# Editing a nanobody against a bacterial DUF4160 protein

An aspartate sits in a loop of this bacterial DUF4160 domain-containing protein, with an arginine on one side and a glycine and another arginine on the other. That loop and the helices beside it form the site for our binder, a 113-residue nanobody. All structures and binding outcomes here are computed, and none has been measured.

Target sequence: MAFNLKLPSLLAKMRWKVKIRDKERVEDPHFTIIRGTTTWRVGLRDGRFLDSGSWKDMPEDLRTVVQANLGRLRAAWDRMYPHNPVSGGEAGQDD

Starting nanobody: QVQLQESGGGLVQPGGSLRLSCAASGTISNIFAMGWYRQAPGKERELVASIFLNGLTRYAESVEGRFTISRDNVKNTLYLQMNSLKPEDTAMYYCRDNDDGSWGQGTQVTVSS

Modelled complex:
């Protein structure tokens, strides 16, 4: 089952979505940012864009919502992909 | 695009310590995530540590408890404190601005065995 991060209504009205897709087979745990038909995959371990893209191109309130919800995104990934968890190969700390 | 320059590498005995620095040409206080990566000869570049804007850090299993990533938003510098160094930590170390994908030129760390 895919996980969808709830976004503020303005971002949703502007066709922004943030989700963890089901049935992914990837090297790194990631979430997907969507705007209309455009998608960006972002690594959960280090926040880098896995393909093309830049955080400079994202709305500030989207950046803020993702930062505030990184823990929830990681937990959802680990629940959906228990054999390829975010912590595999590194340990996260809350600072 | 931010320019990055690593420094602080060198030759050190096992069990020793080094502190790597990554000086940025611009402001880093609003960068979503930055990281340290390393590449040993014949191997792919791998994540060592990352730091997010909200202060969350993550470390590779192989360095957890020994390395500490931090940043100084006044000096616009990213750091990696490396303690209890092992021969397997020998690599070229790179910092990366994970907003726009900028890499530094790297600094060599050699842990003699």
């Amino acid at each position: 089952m895919a996980f969808n991060l709830k976004l503020p209504s303005l971002l949703a009205k502007m066709r922004w979505k943030v989700k963890i897709r089901d049935k992914e087979r990837v090297e790194d745990p990631h979430f997907t940012i969507i705007r209309g038909t455009t998608t960006w995959r972002v690594g959960l371990r280090d926040g880098r864009f896995l393909d093309s893209g830049s955080w400079k191109d994202m709305p500030e309130d989207l950046r803020t919502v993702v930062q505030a919800n990184l823990g929830r995104l990681r937990a959802a990934w680990d629940r959906m992909y228990p054999h390829n968890p975010v912590s595999g190969g590194e340990a996260g700390q809350d600072d | 695009q931010v320019q990055l320059q690593e420094s602080g590498g060198g030759l050190v005995q096992p069990g020793g310590s080094l502190r790597l620095s990554c000086a940025a040409s611009g402001t880093i206080s609003n960068i979503f995530a930055m990281g340290w990566y390393r590449q040993a000869p014949g191997k792919e570049r791998e994540l060592v540590a990352s730091i997010f804007l909200n202060g969350l850090t993550r470390y590779a299993e192989s360095v957890e408890g020994r390395f500490t990533i931090s940043r100084d938003n006044v000096k616009n510098t990213l750091y990696l404190q490396m303690n209890s160094l092992k021969p397997e930590d020998t690599a070229m170390y790179y910092c990366r601005d994970n907003d726009d994908g900028s890499w530094g030129q790297g600094t060599q760390v050699t842990v003699s065995s």

Numbering runs sequentially along each chain, with no antibody scheme. The aspartate is target D46, and in the starting model it meets the nanobody's framework, CDR2 and CDR3. Each variant is made from, and compared with, the incumbent, meaning the best design so far.

## F52N, Y59N and D99R

In CDR2, binder F52 lies against target R45, D46, G47 and L70, while binder Y59 grazes target E90 and A91. In CDR3, binder D99 forms a salt bridge with target R63, rests on W55 and makes backbone hydrogen bonds to S54 and W55.

The predicted interaction of this variant loses a great deal of strength against the incumbent, and no reliable complex emerges. Removing an aromatic ring and putting a positive charge beside target R63 could each be costly, but their effects cannot be separated.

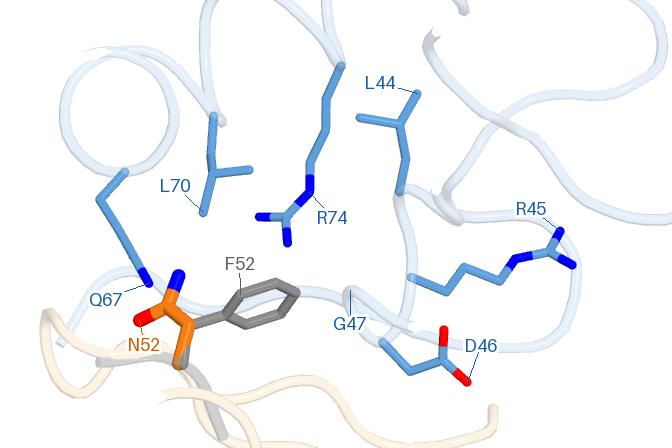
F52N, laid onto the earlier design's pose near target R45, D46, G47 and L70, with the old side chain gray, the new one orange and target residues blue. Each close-up shows one of several predicted models, with close polar atoms joined by dashes; the text counts only contacts that most of the models share.

## D99Y

Here binder D99, the partner of target S54, W55 and R63, changes alone. When tyrosine is introduced, predicted binding declines steeply and the model finds no dependable pose. Tyrosine probably fails to replace the charge pairing with R63, and its ring may be too large for the space beside W55.

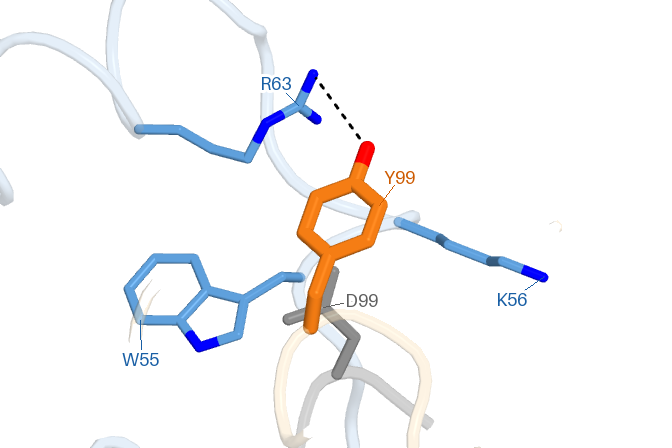
D99Y with target W55, K56 and R63.

## I31V, F32Y and D99L

In CDR1, binder I31 only brushes target R63, whereas binder F32 nestles against target W55, R63, V66 and Q67 and hydrogen-bonds to Q67 through its backbone. Binder D99 again gives up its acid.

If these edits are introduced, binding is expected to weaken greatly, with no trustworthy placement of the nanobody. Losing the salt bridge fits the earlier D99 variants, though a new hydroxyl at position 32 might also sit poorly near target V66.

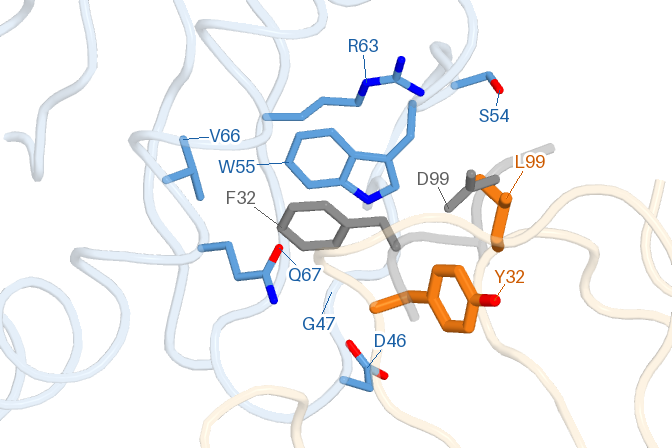
F32Y and D99L with target S54, W55, R63, V66 and Q67.

## N30Y, N54K and R96W

Binder N30 in CDR1 makes a backbone hydrogen bond to target R63, and binder N54 in CDR2 hydrogen-bonds with target Q67. Binder R96 in CDR3 leans on target R48 despite their like charges.

For this variant, predicted binding is sharply diminished and the pose is uncertain. All the new side chains are larger, so crowding is plausible, but no single edit can be blamed.

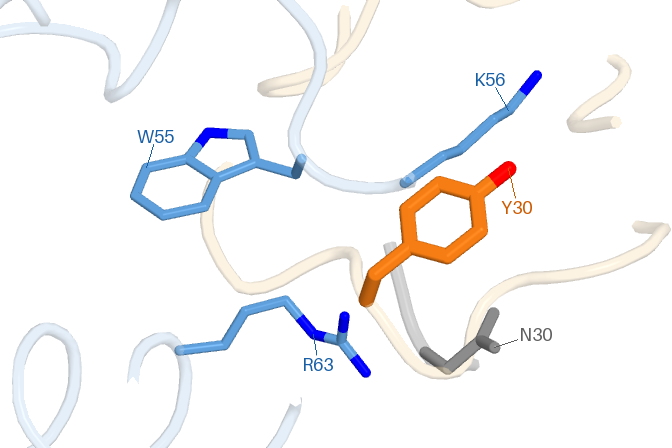
N30Y with target W55, K56 and R63.

## L53N

Binder L53 in CDR2 rests against the helical target residue Q67. The L53N variant keeps roughly the incumbent's predicted strength and is not adopted.

The asparagine still touches Q67, although the backbones of binder F32 and N54 lose their hydrogen bonds to that residue. A polar side chain of similar size seems acceptable here, which makes sense beside a glutamine.

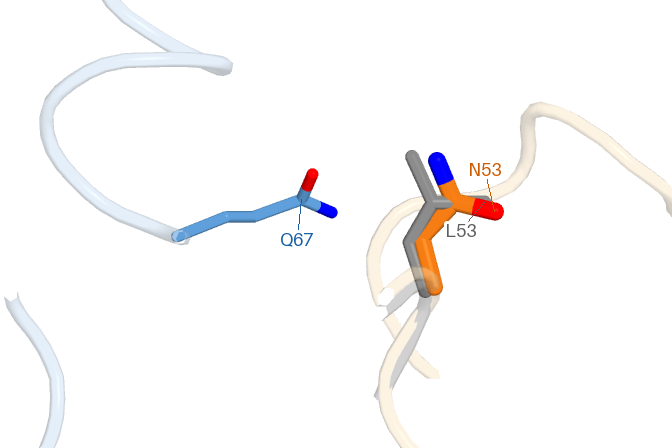
L53N with target Q67.

## F32G, F52M and L56Y

Binder F32 covers the helical patch around target W55 and V66, and binder F52 spans the D46 loop and target L70. Binder L56, in CDR2, also touches L70.

When these edits are introduced, modelled binding falls a long way and no convincing complex forms. Both phenylalanine rings vanish together, which probably removes much of the close packing, although the tyrosine could contribute too.

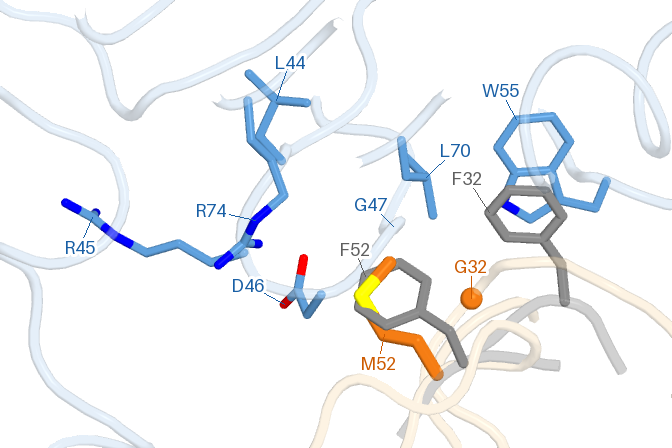
F52M and F32G with target R45, D46, G47, W55 and L70.

## N54R

Binder N54 hydrogen-bonds with target Q67 through both its backbone and its side chain. If arginine is introduced, binding is predicted to become far weaker, leaving no reliable pose. The short asparagine can reach the backbone of the target helix, and a long, charged side chain may not fit the same space.

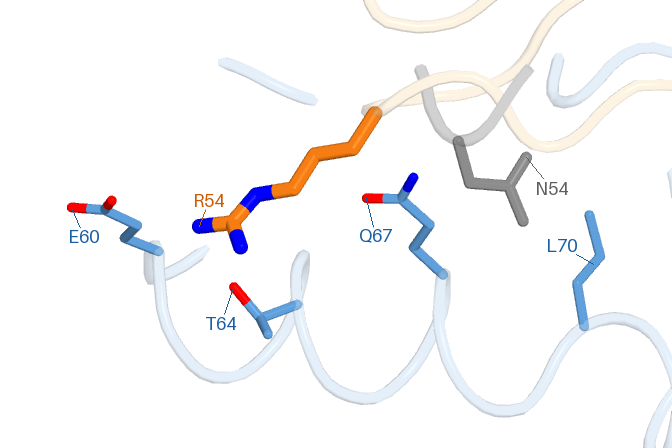
N54R with target E60, T64, Q67 and L70.

## L53F

This edit puts a ring where binder L53 meets target Q67. Predicted binding is greatly diminished, and the nanobody cannot be placed with confidence. Since asparagine is tolerated here, the likely problem is the size and rigidity of phenylalanine.

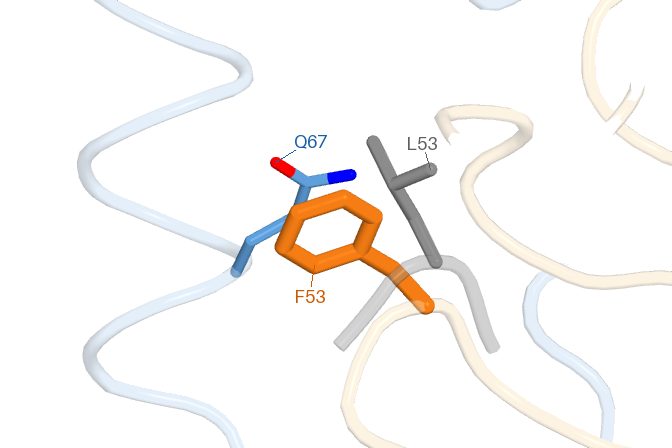
L53F with target Q67.

## I31V, G55A and R96H

Binder I31 and G55, the latter in CDR2, have only glancing contacts with target R63 and D95, respectively. Binder R96 lies along target R48.

The variant's predicted interaction loses much of the incumbent's strength, and its pose is unresolved. Histidine should ease the repulsion with R48, so the contacts offer no clear explanation. The arginine's packing or the glycine's backbone freedom may matter.

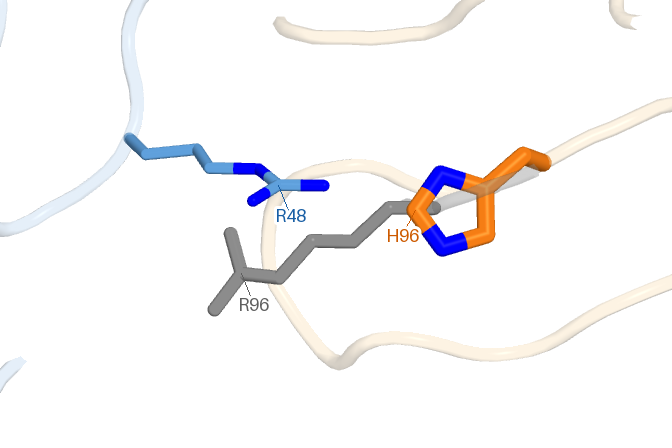
R96H with target R48.

## N98L

Binder N98 in CDR3 hydrogen-bonds to the backbone of target D46 and sits against R48. When leucine is introduced, predicted binding declines heavily, with no credible pose. Leucine is similar in size but has no polar group, which suggests that the amide's hydrogen bond helps hold the target loop.

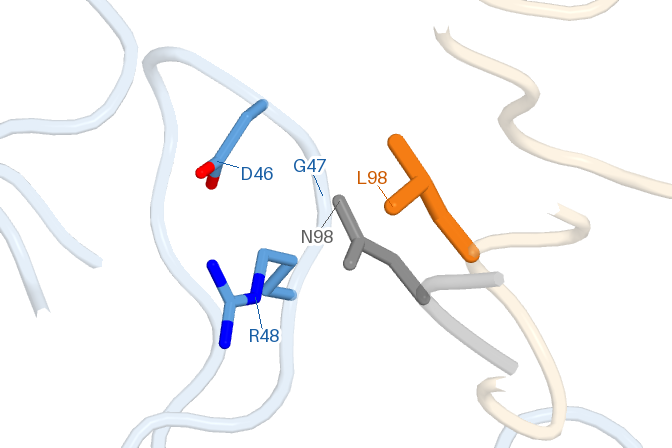
N98L with target D46, G47 and R48.

## S50G

Binder S50 in CDR2 hydrogen-bonds to the backbone of target R45 and touches D46. If glycine is introduced, binding is expected to weaken.

A complex still forms, but position 50 has no lasting contact with the target. Binder A33 now touches target G47, and binder N54 settles against target Q67. These gains apparently do not make up for the serine's hydroxyl.

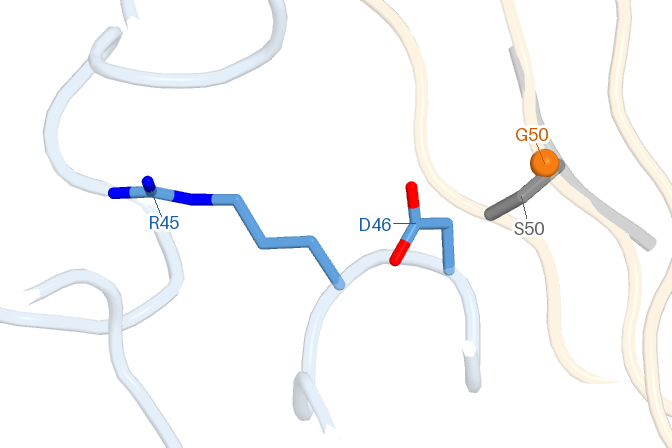
S50G with target R45 and D46.

## N98Y

Tyrosine now replaces binder N98, the amide that meets target D46 and R48. Predicted binding is severely diminished, and no dependable complex appears. Tyrosine can donate a hydrogen bond, but from much farther out. Together with N98L, this suggests that the position needs a polar group at short reach.

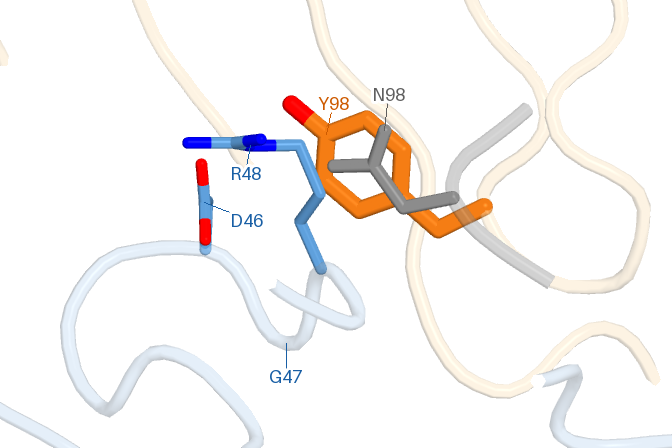
N98Y with target D46, G47 and R48.

## L56V

Binder L56 makes a hydrophobic contact with target L70. The L56V variant keeps about the same predicted strength, so the incumbent stays. Valine no longer reaches L70 and only skims target R74, which implies that the leucine contact brings little net benefit.

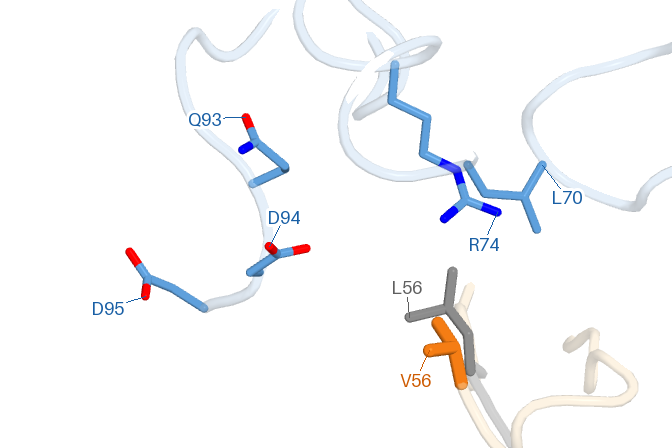
L56V with target L70 and R74.

## L53V, L56A and Y59D

These edits all shrink CDR2 side chains. Binder L53 touches target Q67, binder L56 touches target L70, and binder Y59 grazes target E90 and A91.

When they are introduced, predicted binding improves, and the variant becomes the incumbent with all three edits. Binder V53 still meets target Q67, A56 has no consistent partner, and D59 just brushes target E90. Binder N54 loses its hydrogen bonds with Q67. The contacts do not explain the gain, and this variant alone cannot assign it to one edit.

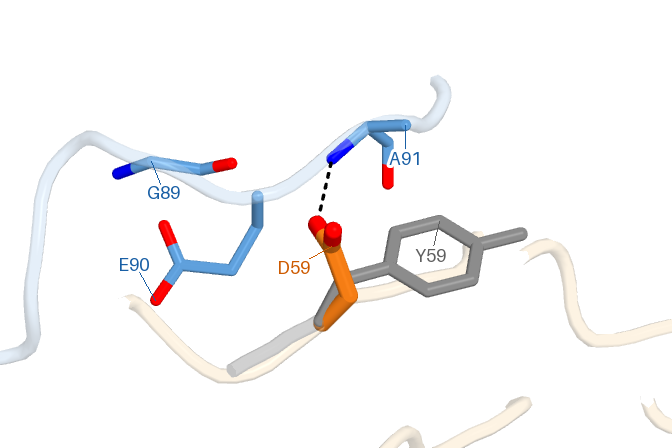
Y59D with target G89, E90 and A91.

## A56L

Binder A56 makes no steady contact, and this edit restores the original leucine. If it is introduced, binding is predicted to weaken.

The leucine regains target L70. Meanwhile binder R58 leaves target R74, hydrogen-bonds to the backbone of target V86 and comes close to the like charge of target R45. This reversal isolates position 56 and shows that alanine is favored in this background, perhaps because it lets the rest of CDR2 settle better. Valine's neutral result earlier suggests that the benefit depends on how far the side chain shrinks, or on its neighbors.

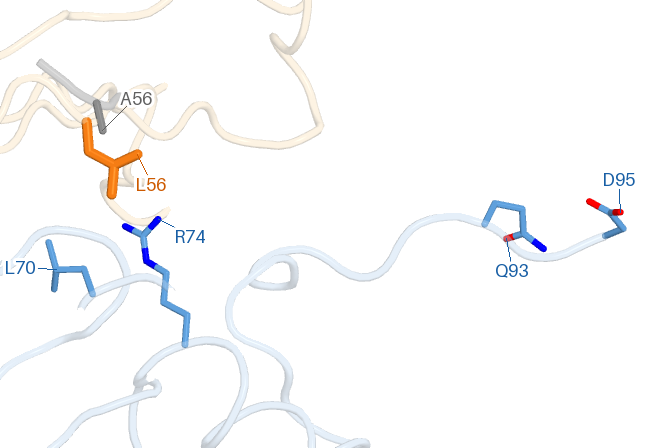
A56L with target L70 and R74.

## N54F

In the incumbent, binder N54 has only a faint contact with target Q67. With phenylalanine there, predicted binding is drastically diminished and the pose becomes unreliable. As with arginine, a large side chain seems not to fit, even though the asparagine it replaces touches so little.

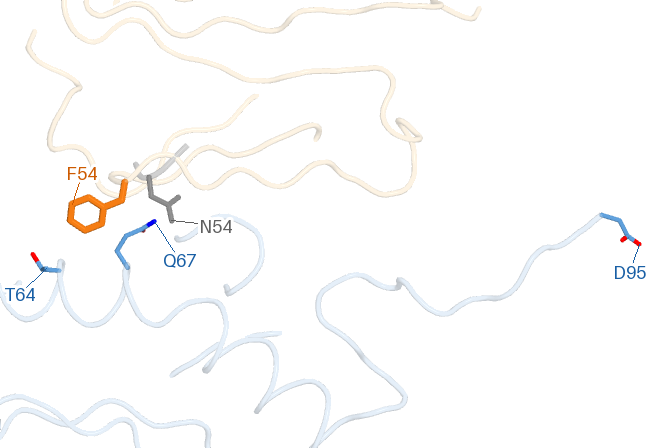
N54F with target T64, Q67 and D95.

## N54G, D59Y and D100T

Binder N54 and D59 lightly touch target Q67 and E90, respectively. Binder D100 in CDR3 forms a salt bridge with target K56. The predicted interaction of this variant loses a large part of the incumbent's strength.

A complex still forms, with binder G54 grazing Q67, Y59 making no lasting contact and T100 resting on K56 without a charge to pair. Binder N30 loses its hydrogen bond to target R63, and binder R58 moves to target S87, giving up R74 and a salt bridge with E90. The lost charge pairs are a plausible cause, but the edits are not tested separately here.

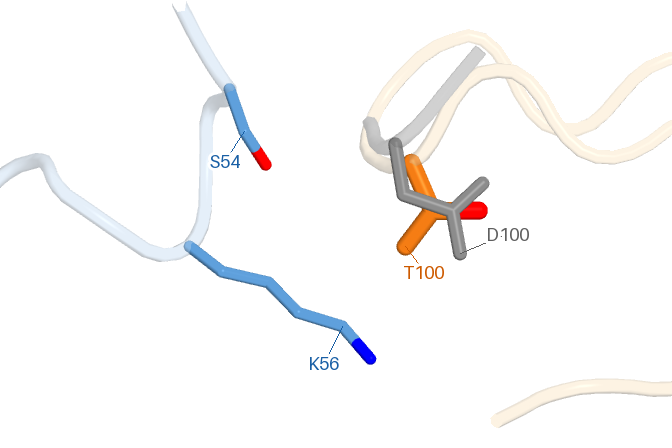
D100T with target S54 and K56.

## R58H

Binder R58 in CDR2 forms a salt bridge with target E90 but also lies against target R45 and R74, close to the positive charge of the latter. When histidine is introduced, predicted binding improves, and the variant becomes the incumbent.

Binder H58 sits against target R45, V86 and S87. Binder T57 gains a backbone hydrogen bond to target R74, and binder N54 recovers its bond to the backbone of target Q67. A compact, mostly neutral ring probably suits this arginine-rich spot well enough to outweigh the lost salt bridge.

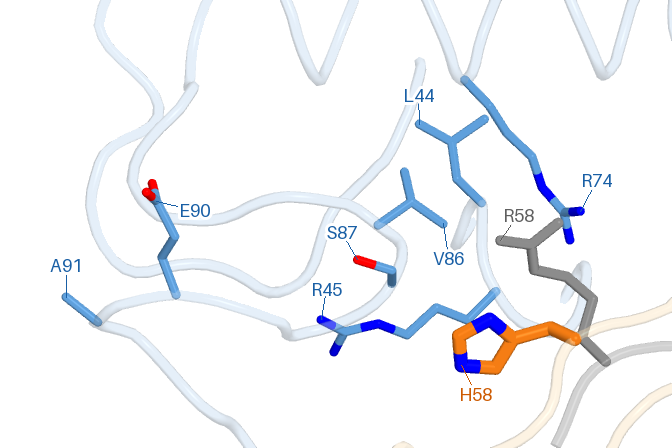
R58H with target R45, R74, V86, S87 and E90.

## D59Y

Binder D59 now has no steady partner on the target. If tyrosine is restored, binding is expected to stay about the same, and the incumbent keeps its aspartate. The tyrosine makes no lasting contact either, so this position appears to matter little in this background.

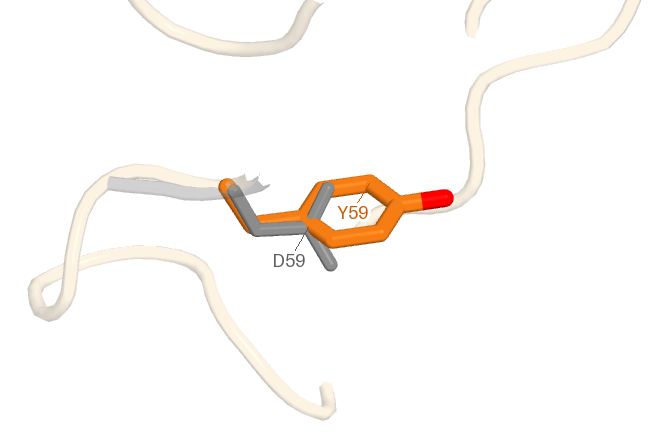
D59Y, with no target residue close enough to be drawn.

## The final design

The best design carries L53V, L56A, R58H and Y59D, all in CDR2. Its predicted binding is far better than the starting nanobody's, and its interface is modelled with confidence.

Final nanobody: QVQLQESGGGLVQPGGSLRLSCAASGTISNIFAMGWYRQAPGKERELVASIFVNGATHDAESVEGRFTISRDNVKNTLYLQMNSLKPEDTAMYYCRDNDDGSWGQGTQVTVSS

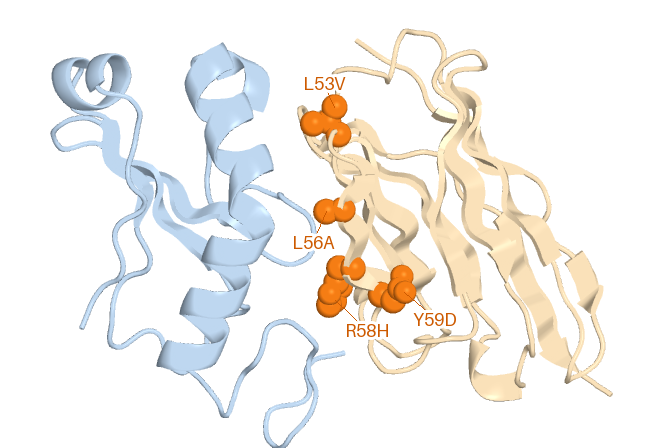
The whole final complex, with the target pale blue, the binder pale orange and the side chains that differ from the start as orange spheres.

## What this target wants from a binder

The predictions favor short polar side chains at the target's D46 loop. Binder S50 and N98 hydrogen-bond to its backbone, and every replacement tried lowers predicted binding. Framework residues Y37 and L47 also contact the loop, though neither is tested.

On the helical side, the models favor an acid at binder position 99, facing target R63. Binder D100 similarly pairs with target K56, while binder F32 and F52 cover the surfaces around target W55, V66 and L70. The case for keeping those three residues is less direct, since they change only alongside other edits.

Elsewhere in CDR2, the predictions favor modest size: valine or a similarly compact residue at 53, asparagine at 54, alanine at 56 and histidine at 58, with latitude at 59. They argue against bulky side chains facing target Q67, against arginine between target R45 and R74, and against trading away the polar groups at binder positions 50, 98 and 99.